A tryptophan on a strand of the target sits amid a binding site rich in aromatic and charged side chains. The target is [ribosomal protein bS18]-alanine N-acetyltransferase from Bacillota, and the binder is a largely helical, 64-residue miniprotein whose tail pairs with target strands. Every structure and binding effect described here is computed, not measured.

Target sequence: MIFKEMKDTDLVRVLELEQACFKQPWLEKDCLYELNENPFSHGWILLDEDTIVGYAFLWETFEMAQLARIGVDPNLRKRGYGKELMMYLFDRAREVACEYMTLEVRASNEAALNLYQKMGFIQVNVSKSYYPDGEDAIVMTLAL

Starting binder: MKTNYEIMEGALHEVFKRFFAGQSTFTEEEVEAIIRKHADDVEPVLDEVLELVKDLEKNREAAI

Computed backbone of the complex, before any changes:
């Protein structure tokens, strides 16, 4: 497994994973903004045998790291890629002295909620009707 | 005394704290008010701060 900083040329595959992972995927322009215009955002990819199997956009904002997006190829789940990618992101956040990490997850996504709880995340808030279809986001944090 | 960079950072720090306290959207008037805590003239930083606030408001999701 190899971790790399995301580049514009990775977006063909990253956008495929967006479509596969999310009900309302980000568009190319959204990803390009994160890579090229948002000074807080860093894109990361996880490769296994030259195939991008996961990606994330992590904001490094003062004392808080904000996990804006994370996805793993749905056909490759249960291989530890999600955990490995999260652990890599914890190290990135610690390297710049972030004190905690936050994320948003759909209230209905029990598998992701369970995984984040096992990793030590706790729920600290609900962002009501955050998603375009009206679903709430659960806001979770982890002390780094 | 503060640079535009310092003004933006102060304003965005407050925006992020409010966002994680549960405020999921911000009006332009609210963002202007936040910037004014750090500077009398909002114009040099307003457009860039608003763009980052809109980026914060796009549906962020951690799904693994």
């Amino acid at each position: 497994m190899i971790f790399k900083e995301m580049k514009d040329t990775d977006l063909v595959r990253v956008l495929e994973l967006e479509q596969a992972c999310f009900k309302q995927p980000w568009l190319e322009k959204d990803c390009l903004y994160e890579l090229n215009e948002n000074p807080f955002s860093h894109g990361w990819i996880l490769l296994d045998e030259d195939t991008i199997v996961g990606y994330a956009f992590l904001w490094e904002t003062f004392e808080m790291a904000q996990l804006a997006r994370i996805g793993v190829d749905p056909n490759l789940r249960k291989r530890g890629y999600g955990k490995e990618l999260m652990m890599y992101l914890f190290d990135r956040a610690r390297e710049v002295a972030c004190e905690y990490m936050t994320l948003e997850v759909r209230a209905s996504n029990e598998a992701a909620l369970n995984l984040y709880q096992k990793m030590g995340f706790i729920q600290v808030n609900v962002s009501k009707s955050y998603y375009p279809d009206g679903e709430d986001a659960i806001v979770m944090t982890l002390a780094l | 005394m503060k640079t535009n960079y310092e003004i933006m950072e102060g304003a965005l720090h407050e925006v992020f704290k409010r966002f994680f306290a549960g405020q999921s959207t911000f009006t332009e008037e609210e963002v202007e008010a936040i910037i004014r805590k750090h500077a009398d003239d909002v114009e040099p930083v307003l457009d860039e701060v608003l763009e980052l606030v809109k980026d914060l408001e796009k549906n962020r999701e951690a799904a693994i």

Each mutant is made from, and compared with, the parent sequence, meaning the best design up to that point.

## Mutant 1: E51R

What does reversing a charge in binder helix 3 with E51R do?

Prediction: The mutation is predicted to be neutral and is not kept. Arginine packs against target Tyr33 as glutamate does, which suggests that this contact depends little on the sign of the charge.

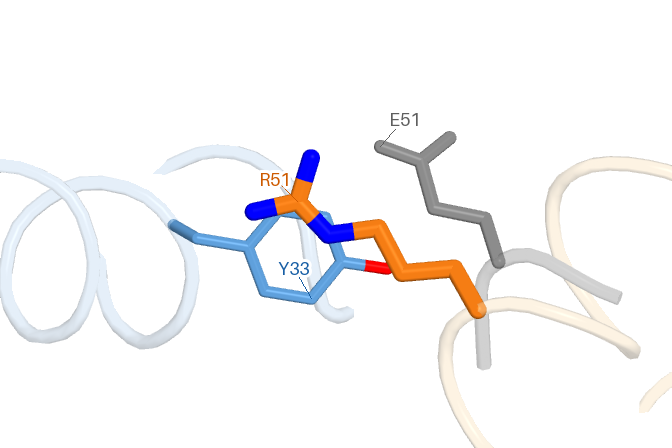
E51R beside target Tyr33, with the old side chain gray, the new one orange and the target residue blue. Dashes in these pictures mark polar contacts in a single prediction; the discussion ignores those that don't recur across predictions.

## Mutant 2: D55F

How does D55F, an aromatic ring in place of an acid in helix 3, fare?

Prediction: Predicted affinity is about the same, so the parent sequence stays. Phenylalanine removes a negative charge near target Glu34 and reaches target Trp26 and Asp30, but gives up a hydrogen bond to target Asn38. These effects may cancel.

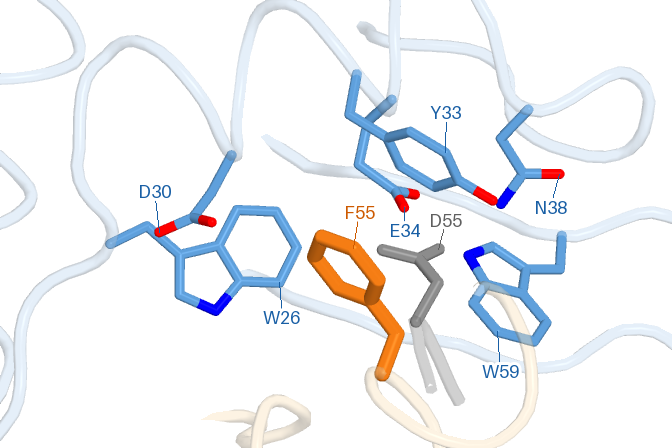
D55F among target Trp26, Asp30, Tyr33, Glu34, Asn38 and Trp59.

## Mutant 3: E9I and F20M

What follows when helix 1 receives both E9I and F20M?

Prediction: This mutant is predicted to bind worse and is dropped. Binder Ile9 still meets target Phe62. Binder Met20 retains target Met64 but loses Thr102, Val139 and the backbone hydrogen bond to Asn125. That thinner contact may matter, though neither mutation is tested alone.

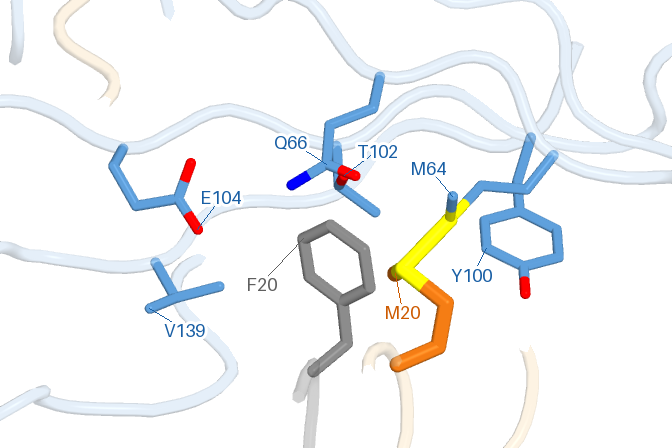
F20M with target Met64, Thr102, Val139 and their neighbors.

## Mutant 4: L56P

Does L56P, a proline late in helix 3, change the outcome?

Prediction: The calculation shows no clear preference, and Leu56 stays. The leucine rests against target Trp59, whereas proline only grazes target Pro132. Binder Tyr5 and Met8 gain contact with target Phe40, which may offset the loss.

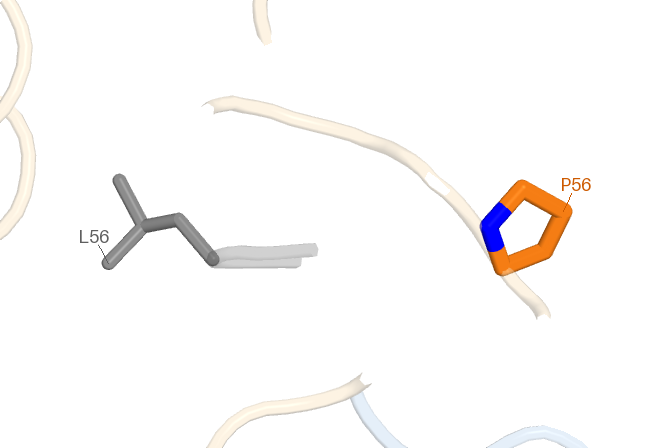
L56P, with the old binder laid onto the new pose.

## Mutant 5: E61I and I64V

How does the binder's tail respond to E61I with I64V?

Prediction: Predicted affinity is far lower, and neither mutation is kept. In the parent sequence, Glu61 forms a salt bridge with target Arg106, and Ile64 sits among target Ile70, Val72, Met86, Leu115 and Tyr116. The mutant cannot be placed reliably, so its contacts are unknown. Losing the charge and underfilling the hydrophobic pocket are both plausible causes.

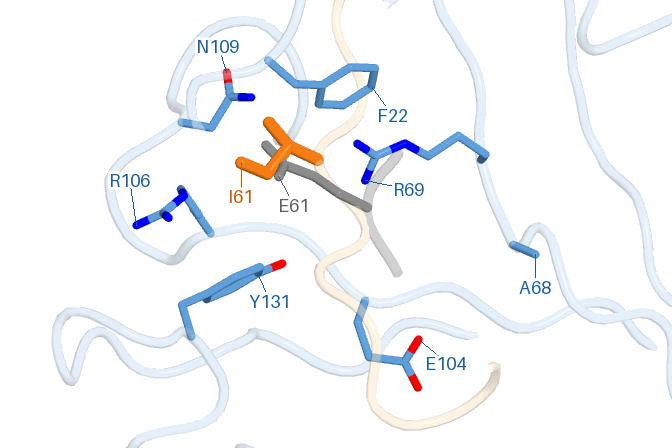
E61I with target Phe22, Arg106, Tyr131 and nearby residues.

## Mutant 6: E57P

What is the effect of E57P at the end of helix 3?

Prediction: The mutation is predicted to destabilize the complex and is discarded. Either side chain merely brushes target Tyr130, so direct contacts do not explain the result. Proline may constrain the backbone leading into the tail; farther off, binder Phe19 loses target Glu104 and Tyr130.

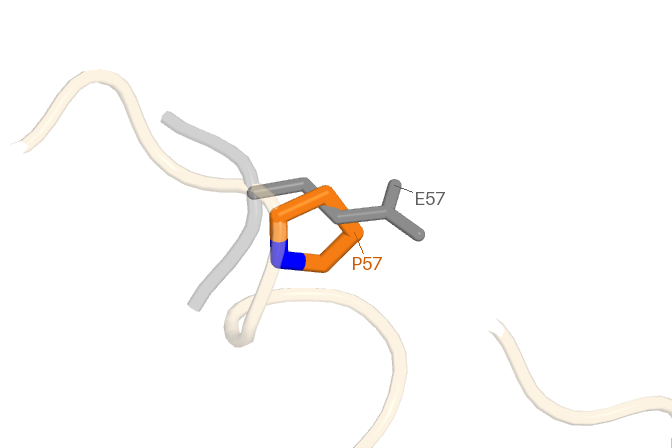
E57P, with no target residue close enough to be drawn.

## Mutant 7: S24Q and L52I

What comes of combining S24Q, in the loop after helix 1, with L52I in helix 3?

Prediction: The mutant is predicted to bind better and becomes the parent sequence. Binder Ser24 hardly reaches the target, while the longer glutamine lies against target Ser127 and Tyr130 and hydrogen bonds to the Lys128 backbone. Binder Ile52 keeps target Asn38 and trades Tyr33 for Phe40. Either the added polar reach or the shifted packing could be responsible.

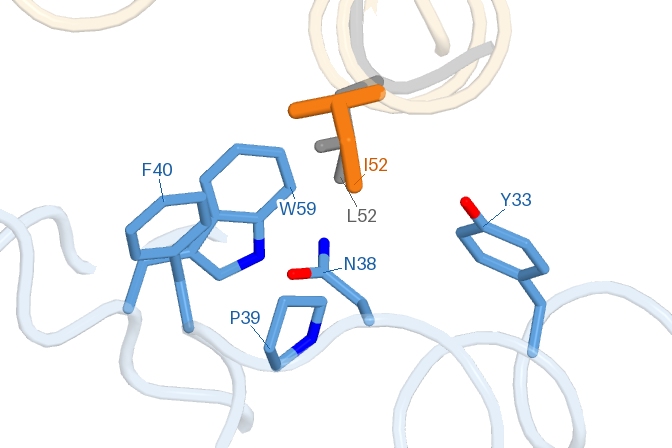
L52I near target Tyr33, Asn38, Pro39, Phe40 and Trp59.

## Mutant 8: I52V and A62L

What if I52V shortens a side chain in helix 3 while A62L enlarges one in the tail?

Prediction: The pair is disfavored by the calculation and is not carried forward. Binder Val52 keeps target Phe40 and exchanges Asn38 for Trp59. Binder Leu62 touches more of the target than alanine does, yet loses the backbone hydrogen bonds to target Glu104 and Tyr116. Its bulk may push the strand out of position, though the valine could also contribute.

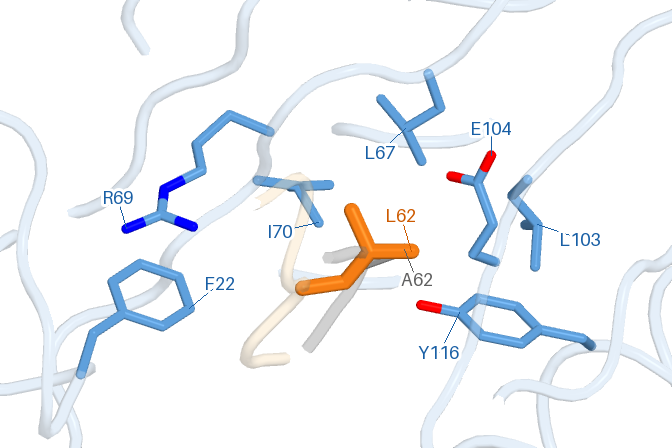
A62L among target Leu67, Arg69, Ile70, Leu103, Glu104 and Tyr116.

## Mutant 9: F20V

How does F20V, a small branched side chain in place of a ring in helix 1, compare?

Prediction: Predicted affinity is higher, and F20V joins the parent sequence. Valine gives up target Gln66 and Val139 but holds Met64 and Thr102, and its backbone hydrogen bonds to target Asn125. Binder Tyr5 and Met8 also settle against target Phe40. A compact residue that still reaches Thr102, as the earlier methionine does not, may help seat the helix.

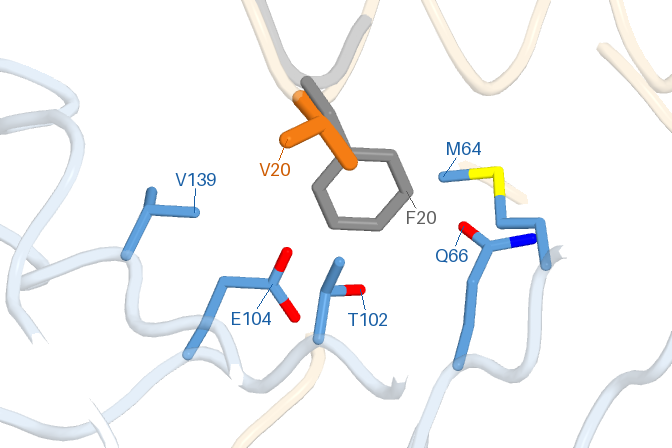
F20V with target Met64, Gln66, Thr102, Glu104 and Val139.

## Mutant 10: Y5F and F16T

What happens when Y5F and F16T alter the aromatic residues of helix 1?

Prediction: Together they are predicted to be neutral, and the parent sequence stands. Binder Phe5 covers target Pro39 and Phe40 as tyrosine does. Binder Thr16 keeps target Trp59 and Gln66 while losing Thr61 and Met64, so the full ring appears dispensable in this pairing.

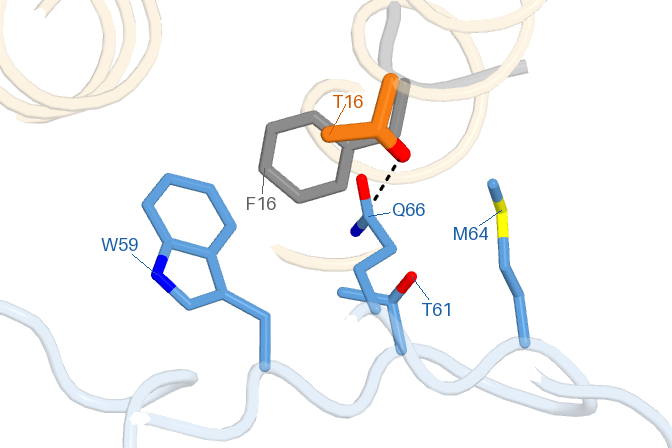
F16T beside target Trp59, Thr61, Met64 and Gln66.

## Mutant 11: I52L and D55Q

Where does helix 3 end up with I52L, which restores leucine, plus D55Q?

Prediction: Predicted binding is essentially unchanged, and neither mutation is adopted. Binder Leu52 regains target Tyr33. Binder Gln55 replaces the like-charge approach to target Glu34 with a hydrogen bond and also bonds to the Asp30 backbone. Binder Lys58, however, loses its own bond to that backbone and its contact with target Trp26, perhaps evening the balance.

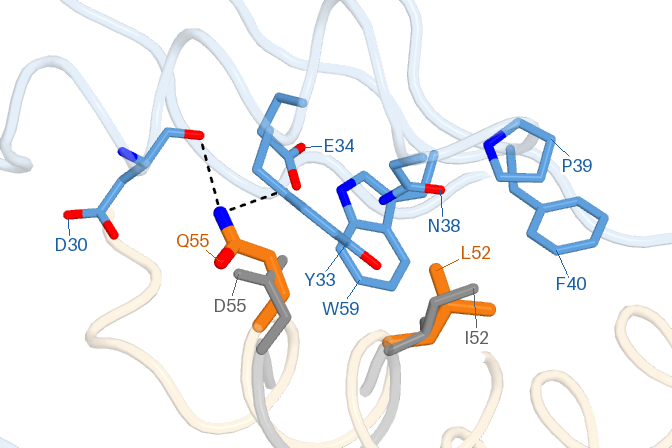
I52L and D55Q with target Asp30, Tyr33, Glu34, Asn38, Phe40 and Trp59.

## Mutant 12: Q24M and A63V

What do Q24M in the loop and A63V in the tail strand do together?

Prediction: They are predicted to destabilize the complex greatly and are dropped. Binder Met24 touches target Ser127 and Tyr130 but lacks glutamine's hydrogen bond to the Lys128 backbone. Binder Val63 preserves alanine's contact with target Phe22 and backbone pairing with Ile70, while binder Tyr5 and Met8 leave target Phe40. Crowding in the tail is possible, but the contacts do not clearly explain so large an effect.

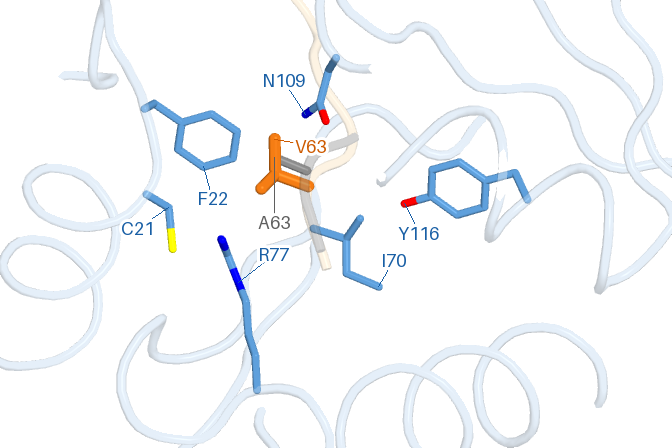
A63V with target Cys21, Phe22, Ile70 and surrounding residues.

## Mutant 13: R60F and E61D

How do the neighboring tail mutations R60F and E61D fare?

Prediction: The combination is predicted to be deleterious, leaving the parent sequence in place. Binder Phe60 keeps the backbone bonds to target Tyr130 and Tyr131 but cannot reproduce arginine's salt bridge to Glu104 or hydrogen bond to Gln66. Binder Asp61 still pairs with target Arg106 but loses its backbone bond to Ile70. Extra aromatic packing seems not to repay these polar losses.

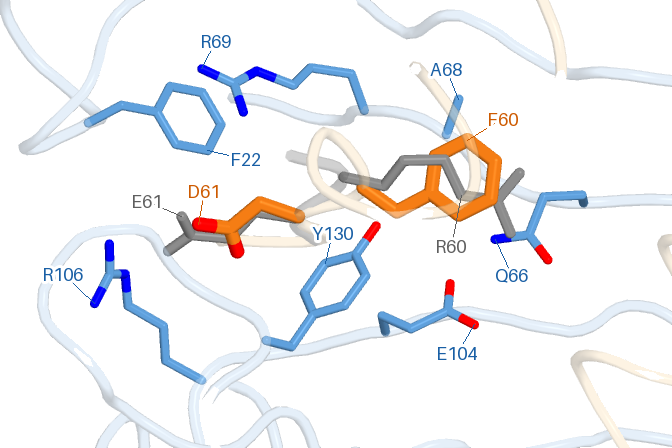
R60F and E61D with target Phe22, Gln66, Glu104, Arg106 and Tyr130.

## Mutant 14: E9D

Does it matter if E9D shortens an acid in helix 1?

Prediction: Predicted affinity is lower, so Glu9 stays. Aspartate still meets target Phe40 and Phe62 but loses Thr61 and the hydrogen bond to the Phe62 backbone. Binder Phe16 and Val20 also lose target Met64. With the charge unchanged, the likely causes are shorter reach and aspartate's weaker tendency to form a helix.

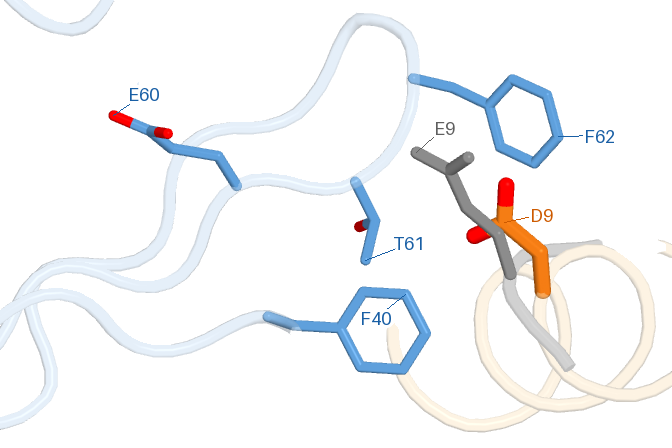
E9D near target Phe40, Glu60, Thr61 and Phe62.

## Mutant 15: E9P and F19W

What results from placing E9P and F19W in helix 1?

Prediction: The mutant is predicted to bind far worse and is set aside. Of glutamate's partners, binder Pro9 retains only target Phe62, without the hydrogen bond. Binder Trp19 loses phenylalanine's contact with target Tyr130 and only skims Gln66 and Glu104. Proline may distort the helix, but its share cannot be separated from tryptophan's.

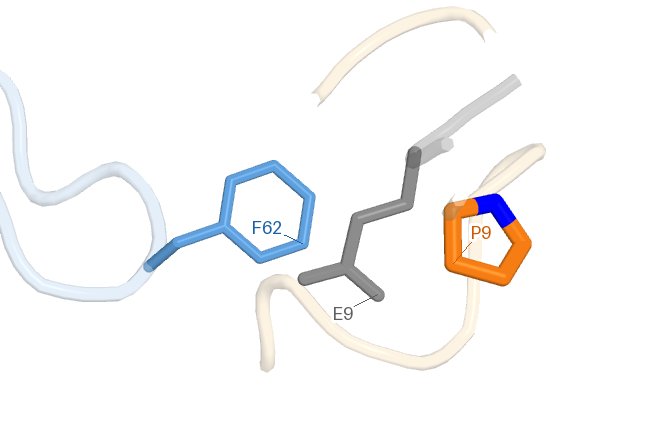
E9P beside target Phe62, with the old binder laid onto the new pose.

## Mutant 16: K58W and R60Y

What if K58W and R60Y put aromatic rings in the loop before the tail strand?

Prediction: The pair is strongly disfavored by the calculation and is not kept. Binder Lys58 lies against target Trp26 and Asp30 and forms a salt bridge with Glu34, whereas tryptophan makes only glancing contact with Tyr130 and Pro132. Binder Tyr60 keeps its backbone bonds but loses the salt bridge to target Glu104 and the hydrogen bond to Gln66. These acidic surroundings probably suit positive side chains better than rings.

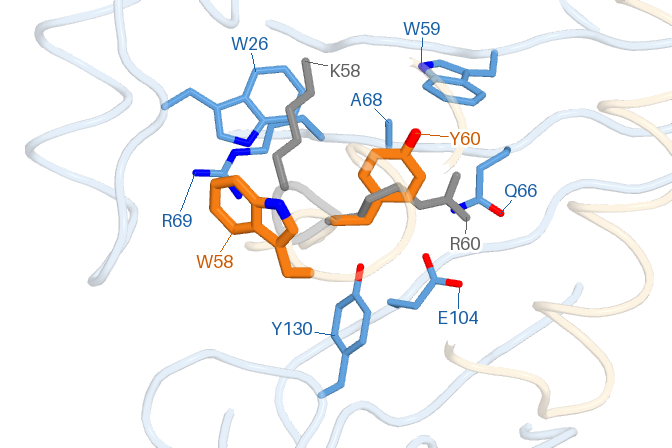
K58W and R60Y with target Trp26, Trp59, Gln66, Glu104 and Tyr130.

## The resulting design

The best design overall is mutant 9, which carries F20V, S24Q and L52I. It is predicted to bind far better than the starting binder, and its interface is modelled with confidence.

Final binder: MKTNYEIMEGALHEVFKRFVAGQQTFTEEEVEAIIRKHADDVEPVLDEVLEIVKDLEKNREAAI

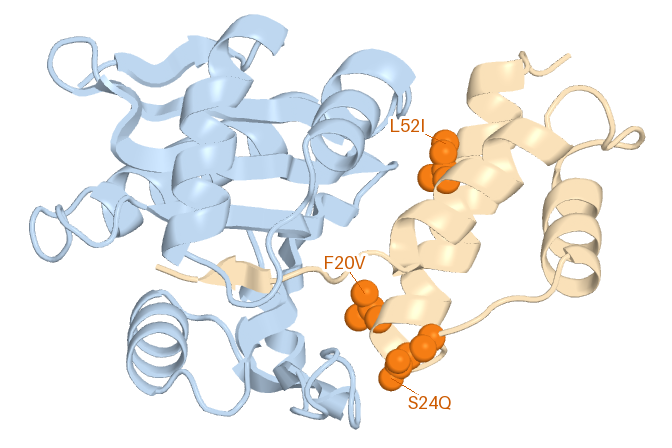
The whole final complex, with the target pale blue, the binder pale orange and the side chains that differ from the start as orange spheres.

## What this target wants from a binder

The predictions favor a tail that pairs with the target's strands and matches the surrounding charges. Binder Lys58 and Arg60 meet target Glu34 and Glu104, and binder Glu61 meets target Arg106. Small residues at binder positions 62 and 63 appear to suit the backbone pairing, while Ile64 fills a hydrophobic pocket. These preferences are inferred from paired mutations, so their individual weights are uncertain.

Along helix 1, the calculation favors glutamate at position 9, long enough to reach the target Phe62 backbone, and a compact valine at 20 against target Met64 and Thr102. A hydrogen-bonding glutamine at binder position 24 is favored together with isoleucine at 52. Binder positions 5, 16, 51, 55 and 56 tolerate the substitutions tried.

The predictions argue against proline at 57 and, less directly, at 9, against added bulk at 62 and 63, and against trading the charges at 58, 60 and 61 for hydrophobic or aromatic side chains.